The target is acylphosphatase from Gluconobacter: MVREIRLEGHFDPERLRAFAMARARLLAIEITEMSVSQTRFTARIEGEDVLLGMFEMACLLGPSGCLVTHVETCA

The starting binder is a nanobody of 117 residues: QWQLVESGGGLVQAGGSLRLSCTASGFTSDRLTWGWYRQTAGNEREWVAFIASVGIADYADSVKGRFTISRDNAKNTVYLQMNSLKPEDTAVYYCAALVYGTGLHSWGQGTPVTVSS

Predicted complex (target, then binder):
Amino acid sequence: MVREIRLEGHFDPERLRAFAMARARLLAIEITEMSVSQTRFTARIEGEDVLLGMFEMACLLGPSGCLVTHVETCA
Amino acid sequence: QWQLVESGGGLVQAGGSLRLSCTASGFTSDRLTWGWYRQTAGNEREWVAFIASVGIADYADSVKGRFTISRDNAKNTVYLQMNSLKPEDTAVYYCAALVYGTGLHSWGQGTPVTVSS
């Protein structure tokens, strides 16, 4: 299963990138593309459907210093 | 419209336990993923636990072994069992729900937990 997640918000790009990579490893999913800025996060993710959902939830909550204001997920 | 309502917070002595509940109304889906996060008095926000639609759970290192997340799909409810509470667990606890693959999500209003020494 492949999905793309897009988040808008107020981010620390270094912290969010590190958080996303750590979560993907723990969930045994693959991030095939990722872009992070102070206002936008996008990632292309591949893995088991339910585990992709857990990754999306983890990013929605995010690490300290990151606040999500809008979420868009594409199939 | 769907809403998340938390309950179960309060004042507890260090070493004690609390069980938080969060119920969704106005919507249900078998694709729900639930989570808990907390915000301390210093405004530091941290995630606590997640649980997938099929019951797989994950925890922050700071609570692993002490907290347990669970879900009751029939009641559209997620729980957070908090054991061996410490003063550093003092925070407002929020639940969140996401219909994965759609972006549809909601946040609770929060339930305060105070752990006294």

The site centres on a helical stretch of the target, running from acidic Asp49 past Gly53 and Glu56 to Leu61, with a hydrophobic surface formed by Val50, Met54, Met57, Ala58, Leu60 and Leu61. Target Arg3, Arg23 and a strand carrying Val71 lie around it. The nanobody meets this site with all three CDR loops and part of its framework. Numbering is sequential along each chain and follows no antibody scheme. Every structure and outcome here is computed, and none is measured.

The first mutant changes binder serine 53 to phenylalanine and is predicted to lose affinity relative to the starting design. This CDR2 serine only grazes target Val50. A large ring may not fit there, but the mutant cannot be placed reliably enough to tell. The starting design remains the current lead.

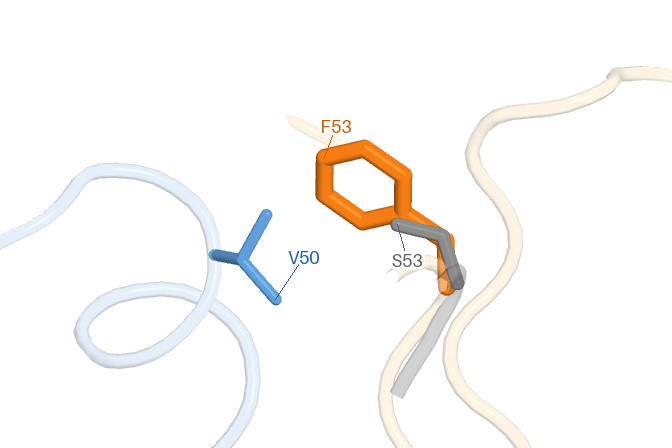
Serine 53 (gray) to phenylalanine (orange), overlaid on the earlier pose, with target Val50 in blue. These views use one predicted model apiece and draw its polar contacts as dashes; the discussion ignores those that don't recur across predictions.

For glycine 35 to isoleucine, modelled binding is far worse than that of the current lead. The CDR1 glycine lies just within reach of target Met57 and Leu61. No dependable pose emerges, so crowding by the branched side chain is only an inference.

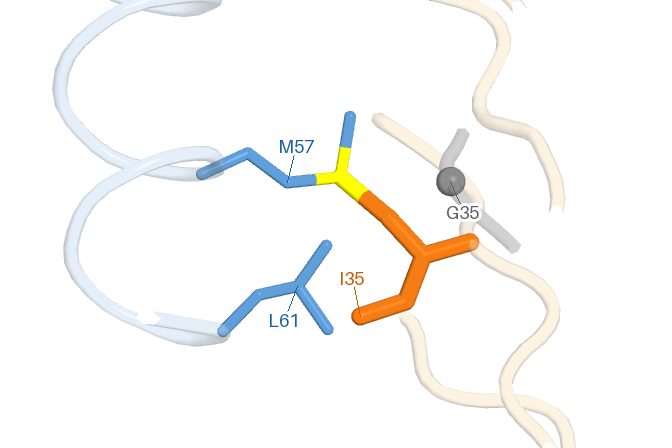
Glycine 35 to isoleucine, with target Met57 and Leu61.

When it comes to tyrosine 100 to arginine, predicted binding gets far better. In CDR3, the tyrosine rests against target Arg3, Asp49, Val50 and Gly53. Arginine leaves Arg3, keeps the other contacts and forms a salt bridge with Asp49. Its long chain can pack while its positive tip pairs with the acid, which plausibly explains the gain. This mutant becomes the current lead.

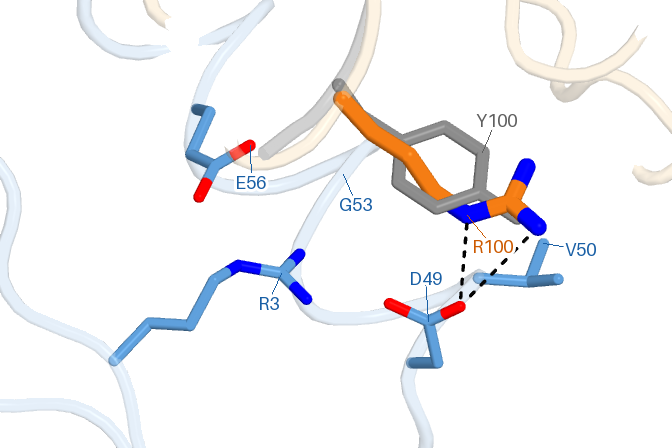
Tyrosine 100 to arginine, with target Arg3, Asp49, Val50 and Gly53.

The threonine 33 to tryptophan mutant is expected to bind less well. This CDR1 threonine sits against target Met54 and Met57, and tryptophan reaches Gly53 too. Binder Asp58 and Leu98 gain contacts, but binder Ala52, Val54 and Ala96 part from target Met54, Val50 and Met57, respectively. The bulky ring seems to make room at its neighbours' expense.

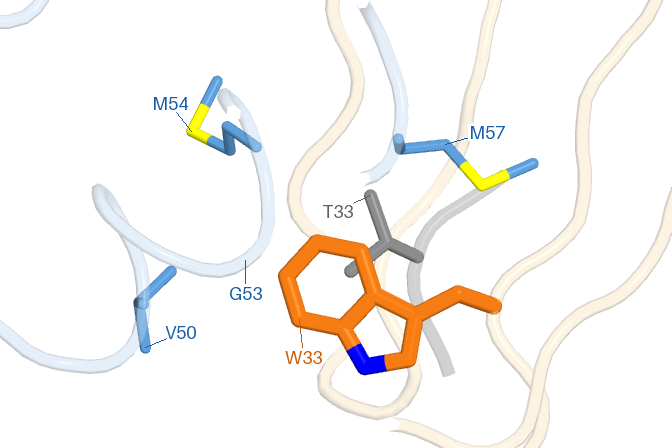
Threonine 33 to tryptophan, with target Val50, Gly53, Met54 and Met57.

Versus the current lead, phenylalanine 50 to tyrosine gives about an equally good binder in the prediction. Either ring at this CDR2 position covers target Met57, Ala58 and Leu61. Tyrosine picks up target Met54 while binder Thr33 loses it, apparently an even trade. Phenylalanine stays.

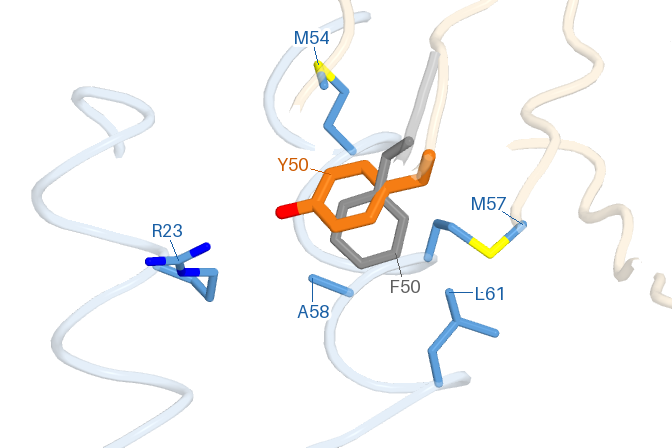
Phenylalanine 50 to tyrosine, with target Met54, Met57, Ala58 and Leu61.

Leucine 98 to asparagine is computed to bind far more loosely than the current lead. The CDR3 leucine lies against target Glu56 and Met57, in the middle of the site. The mutant's placement is uncertain, but a polar amide is presumably a poor substitute for hydrocarbon beside a methionine.

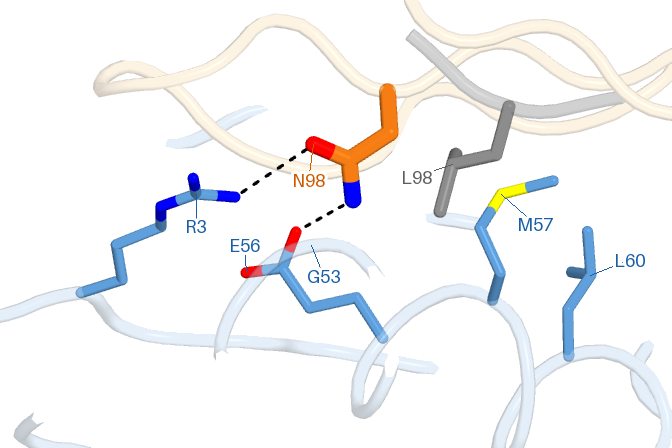
Leucine 98 to asparagine, with target Glu56, Met57 and Leu60.

The glycine 101 to proline mutant is predicted to lose a great deal of affinity. The backbone of this CDR3 glycine hydrogen bonds to target Glu56. Proline has no amide hydrogen and restricts the backbone, and either property could disrupt that bond, though there is no trustworthy pose to check.

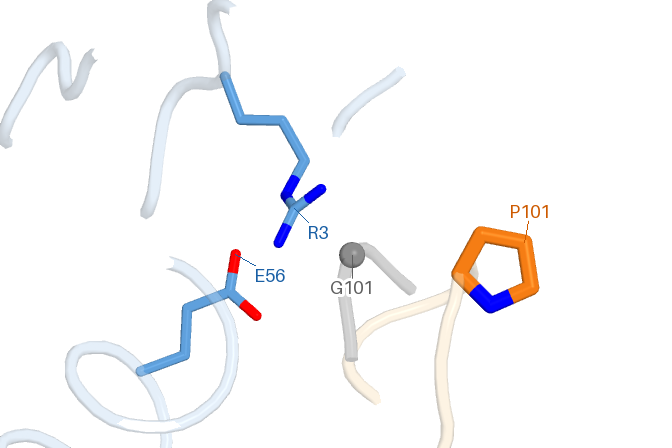
Glycine 101 to proline, overlaid on the earlier pose, with target Arg3 and Glu56.

For glycine 101 to tryptophan, modelled binding is worse than that of the current lead. The backbone bond to target Glu56 survives, and the ring adds a hydrogen bond to Asp49 and packing against Arg3, Ile5, Leu52, Gly53 and Glu56. Among other shifts, however, binder Arg100 loses its packing against target Asp49, and binder Thr33 and Ala96 lose methionine contacts. The new contacts may not repay the cost of disturbing a loop suited to glycine.

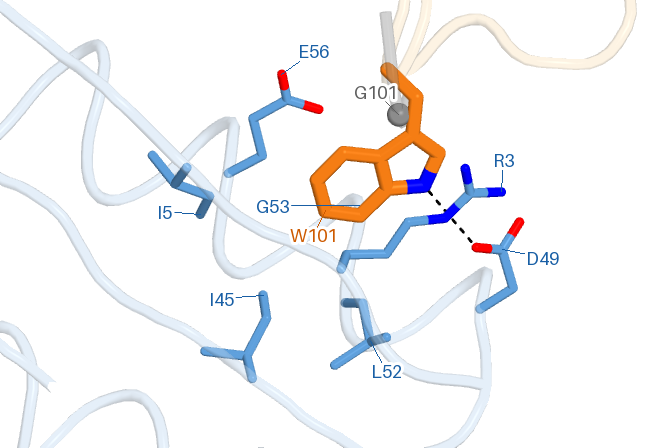
Glycine 101 to tryptophan, with target Arg3, Ile5, Asp49, Leu52 and Glu56.

With glycine 35 to tryptophan, predicted binding gets far worse. Glycine only brushes target Met57 and Leu61, and tryptophan, like isoleucine, leaves the complex without a reliable arrangement. Together the two mutants suggest that light contact need not mean there is space to fill.

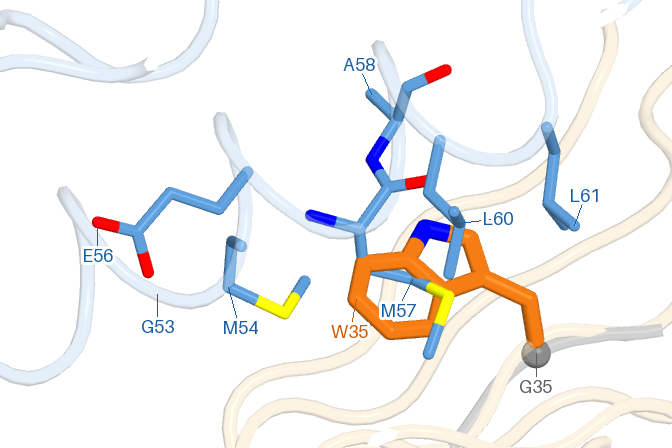
Glycine 35 to tryptophan, overlaid on the earlier pose, with target Met57, Leu61 and their neighbours.

The threonine 33 to aspartate mutant is expected to bind about as well as the current lead. Threonine's packing against target Met54 and Met57 gives way to glancing contact with those residues and Gly53. Binder Trp107 gains target Val68, while binder Trp47, Ala96 and His105 lose contacts. These shifts do not readily explain the tie, and threonine is retained.

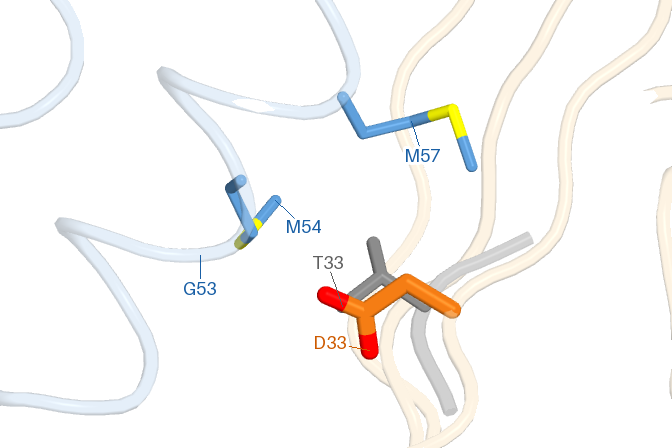
Threonine 33 to aspartate, with target Gly53, Met54 and Met57.

Versus the current lead, leucine 98 to glycine gives a far weaker predicted binder. The side chain that meets target Glu56 and Met57 is gone, and no convincing pose is found. Since asparagine also fares badly, leucine's hydrophobic bulk is probably what this position needs.

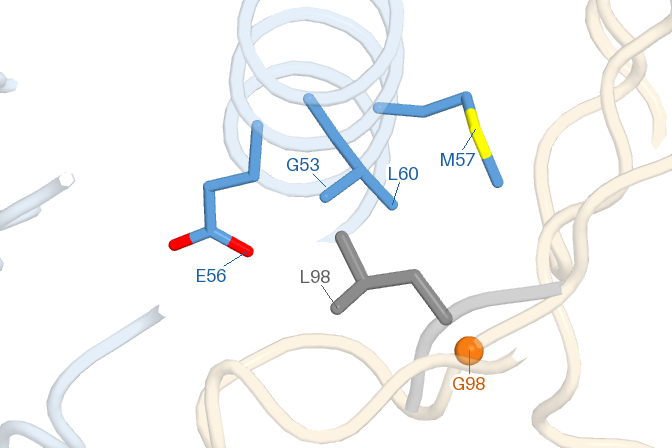
Leucine 98 to glycine, overlaid on the earlier pose, with target Glu56, Met57 and Leu60.

Threonine 33 to asparagine is computed to bind more tightly than the current lead. Asparagine gives up target Met54, keeps Met57 and hydrogen bonds to the backbone of Gly53. Its amide can donate to a backbone carbonyl, as charged aspartate cannot, and it avoids tryptophan's bulk, which may explain the ranking. Elsewhere, binder Gly103, His105 and Trp107 gain target Thr73, His70 and Thr69, respectively, while binder Trp47 and Ala96 lose contacts. Asn33 joins Arg100 in the current lead.

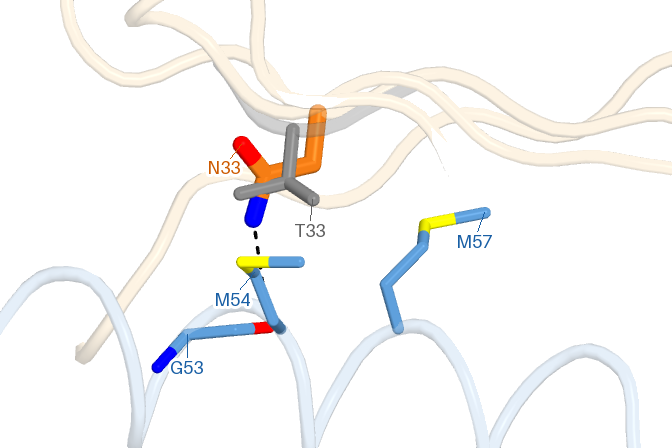
Threonine 33 to asparagine, with target Gly53, Met54 and Met57.

The phenylalanine 50 to valine mutant is predicted to keep roughly the same affinity. In the current lead, the ring touches target Met54, Met57, Ala58 and Leu61, and valine reaches all but Ala58. Hydrophobic contact without a ring appears sufficient, but the mutation is not carried forward.

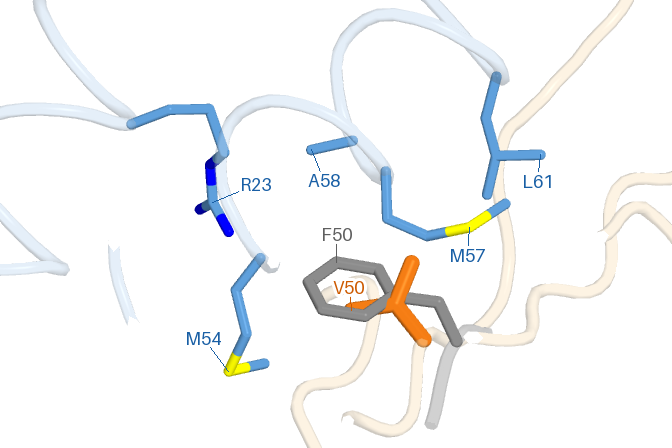
Phenylalanine 50 to valine, with target Met54, Met57, Ala58 and Leu61.

For aspartate 58 to phenylalanine, modelled binding is about equal to that of the current lead. This CDR2 position exchanges a salt bridge with target Arg23 for packing against Leu26, Leu27 and Met54. Two quite different kinds of interaction seem to be worth about the same here, and aspartate stays.

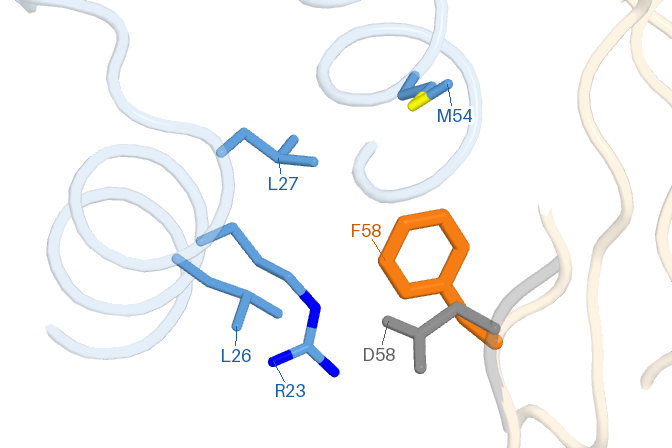
Aspartate 58 to phenylalanine, with target Arg23, Leu26, Leu27 and Met54.

When it comes to arginine 100 to leucine, predicted binding gets far worse. The salt bridge to target Asp49 disappears, and leucine only skims Arg3, Asp49 and Gly53. Binder Gly101 also loses its backbone bond to target Glu56. Arginine outranks both leucine and tyrosine, which points to the value of its charge and reach.

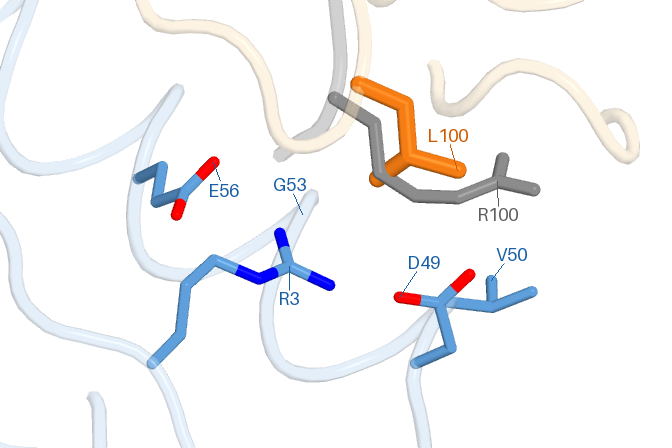
Arginine 100 to leucine, with target Arg3, Asp49, Gly53 and Glu56.

The histidine 105 to threonine mutant is expected to bind better. The CDR3 histidine leans on target His70 and Val71, whereas threonine contacts Leu60 and Val71. Binder Trp107 loses target Thr69 along the way. A small branched side chain may fit more comfortably between the target's helix and strand. The current lead now carries Asn33, Arg100 and Thr105.

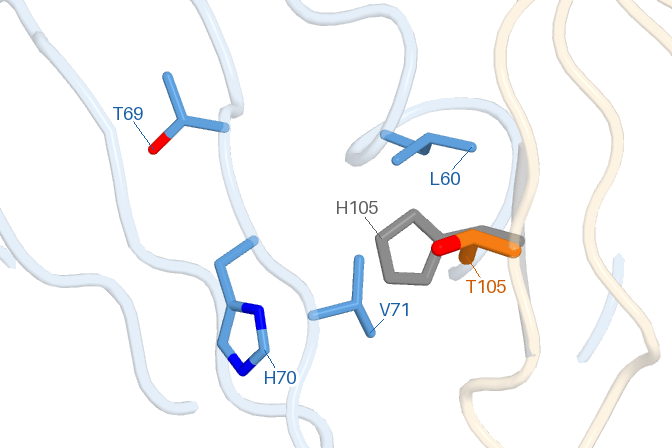
Histidine 105 to threonine, with target Leu60, Thr69, His70 and Val71.

Versus the current lead, glycine 101 to lysine gives a far weaker predicted binder. The pose is too uncertain to show what becomes of the backbone bond to target Glu56. Three very different replacements all fall short, suggesting that glycine's small size or backbone freedom matters more than offering that acid a positive charge.

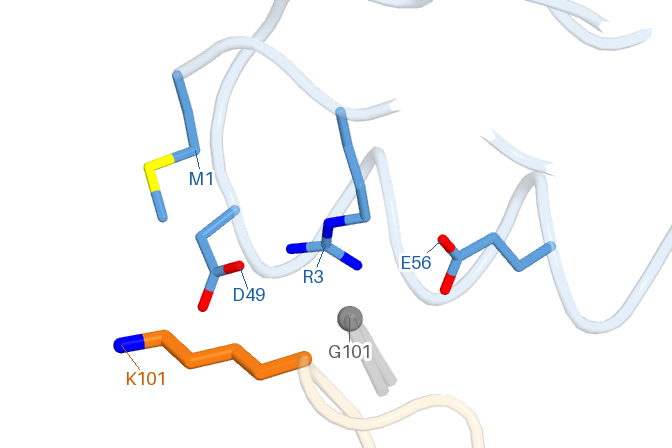
Glycine 101 to lysine, with target Met1, Arg3, Asp49 and Glu56.

Threonine 105 to phenylalanine is computed to bind far more loosely than the current lead. The ring keeps target Leu60 and Val71 and adds His70, and binder Leu98 gains target Leu60, so the contacts alone do not explain the loss. Both histidine and phenylalanine trail threonine, perhaps because rings fit this space poorly.

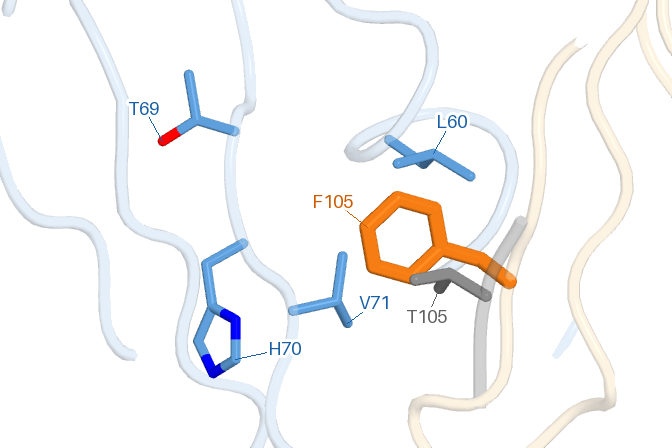
Threonine 105 to phenylalanine, with target Leu60, Thr69, His70 and Val71.

The best design overall combines threonine 33 to asparagine, tyrosine 100 to arginine and histidine 105 to threonine. It is predicted to bind far better than the start, and confidence in its modelled interface is moderate.

Its sequence is: QWQLVESGGGLVQAGGSLRLSCTASGFTSDRLNWGWYRQTAGNEREWVAFIASVGIADYADSVKGRFTISRDNAKNTVYLQMNSLKPEDTAVYYCAALVRGTGLTSWGQGTPVTVSS

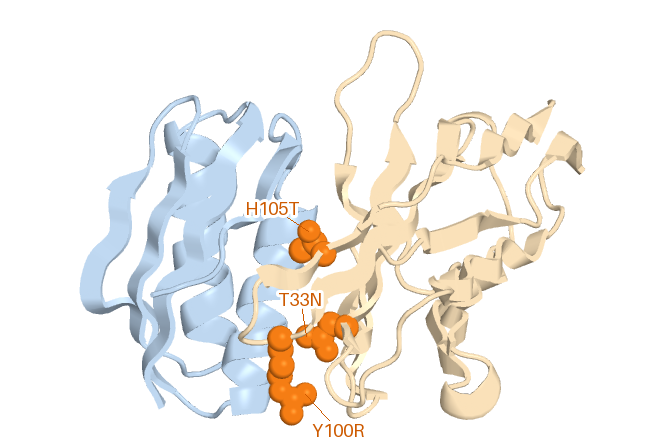
The final complex, with the target pale blue, the binder pale orange, and binder Asn33, Arg100 and Thr105 as orange spheres.

Against this target, the predictions favor a hydrophobic centre with well-placed polar partners. In the binder's CDR3, that means leucine at 98 against target Glu56 and Met57, arginine at 100 for target Asp49, glycine at 101 with its backbone bond to target Glu56, and compact threonine at 105 against target Leu60 and Val71. In CDR1, they favor asparagine at 33, bonded to the backbone of target Gly53.

Binder positions 50 and 58 are more forgiving: the first accepts phenylalanine, tyrosine or valine, and the second aspartate or phenylalanine. Framework Tyr37, Trp47 and Trp107 cover target Leu60 and Leu61, while binder Glu44 pairs with target Arg15 and binder Arg45 bonds to the target's backbone, although no mutant tests these residues.

The predictions argue against large side chains at binder positions 35 and 53, tryptophan at 33, rings at 105, and giving up Leu98, Arg100 or Gly101. They favor a side chain that fits its surroundings over one that merely touches more of the target.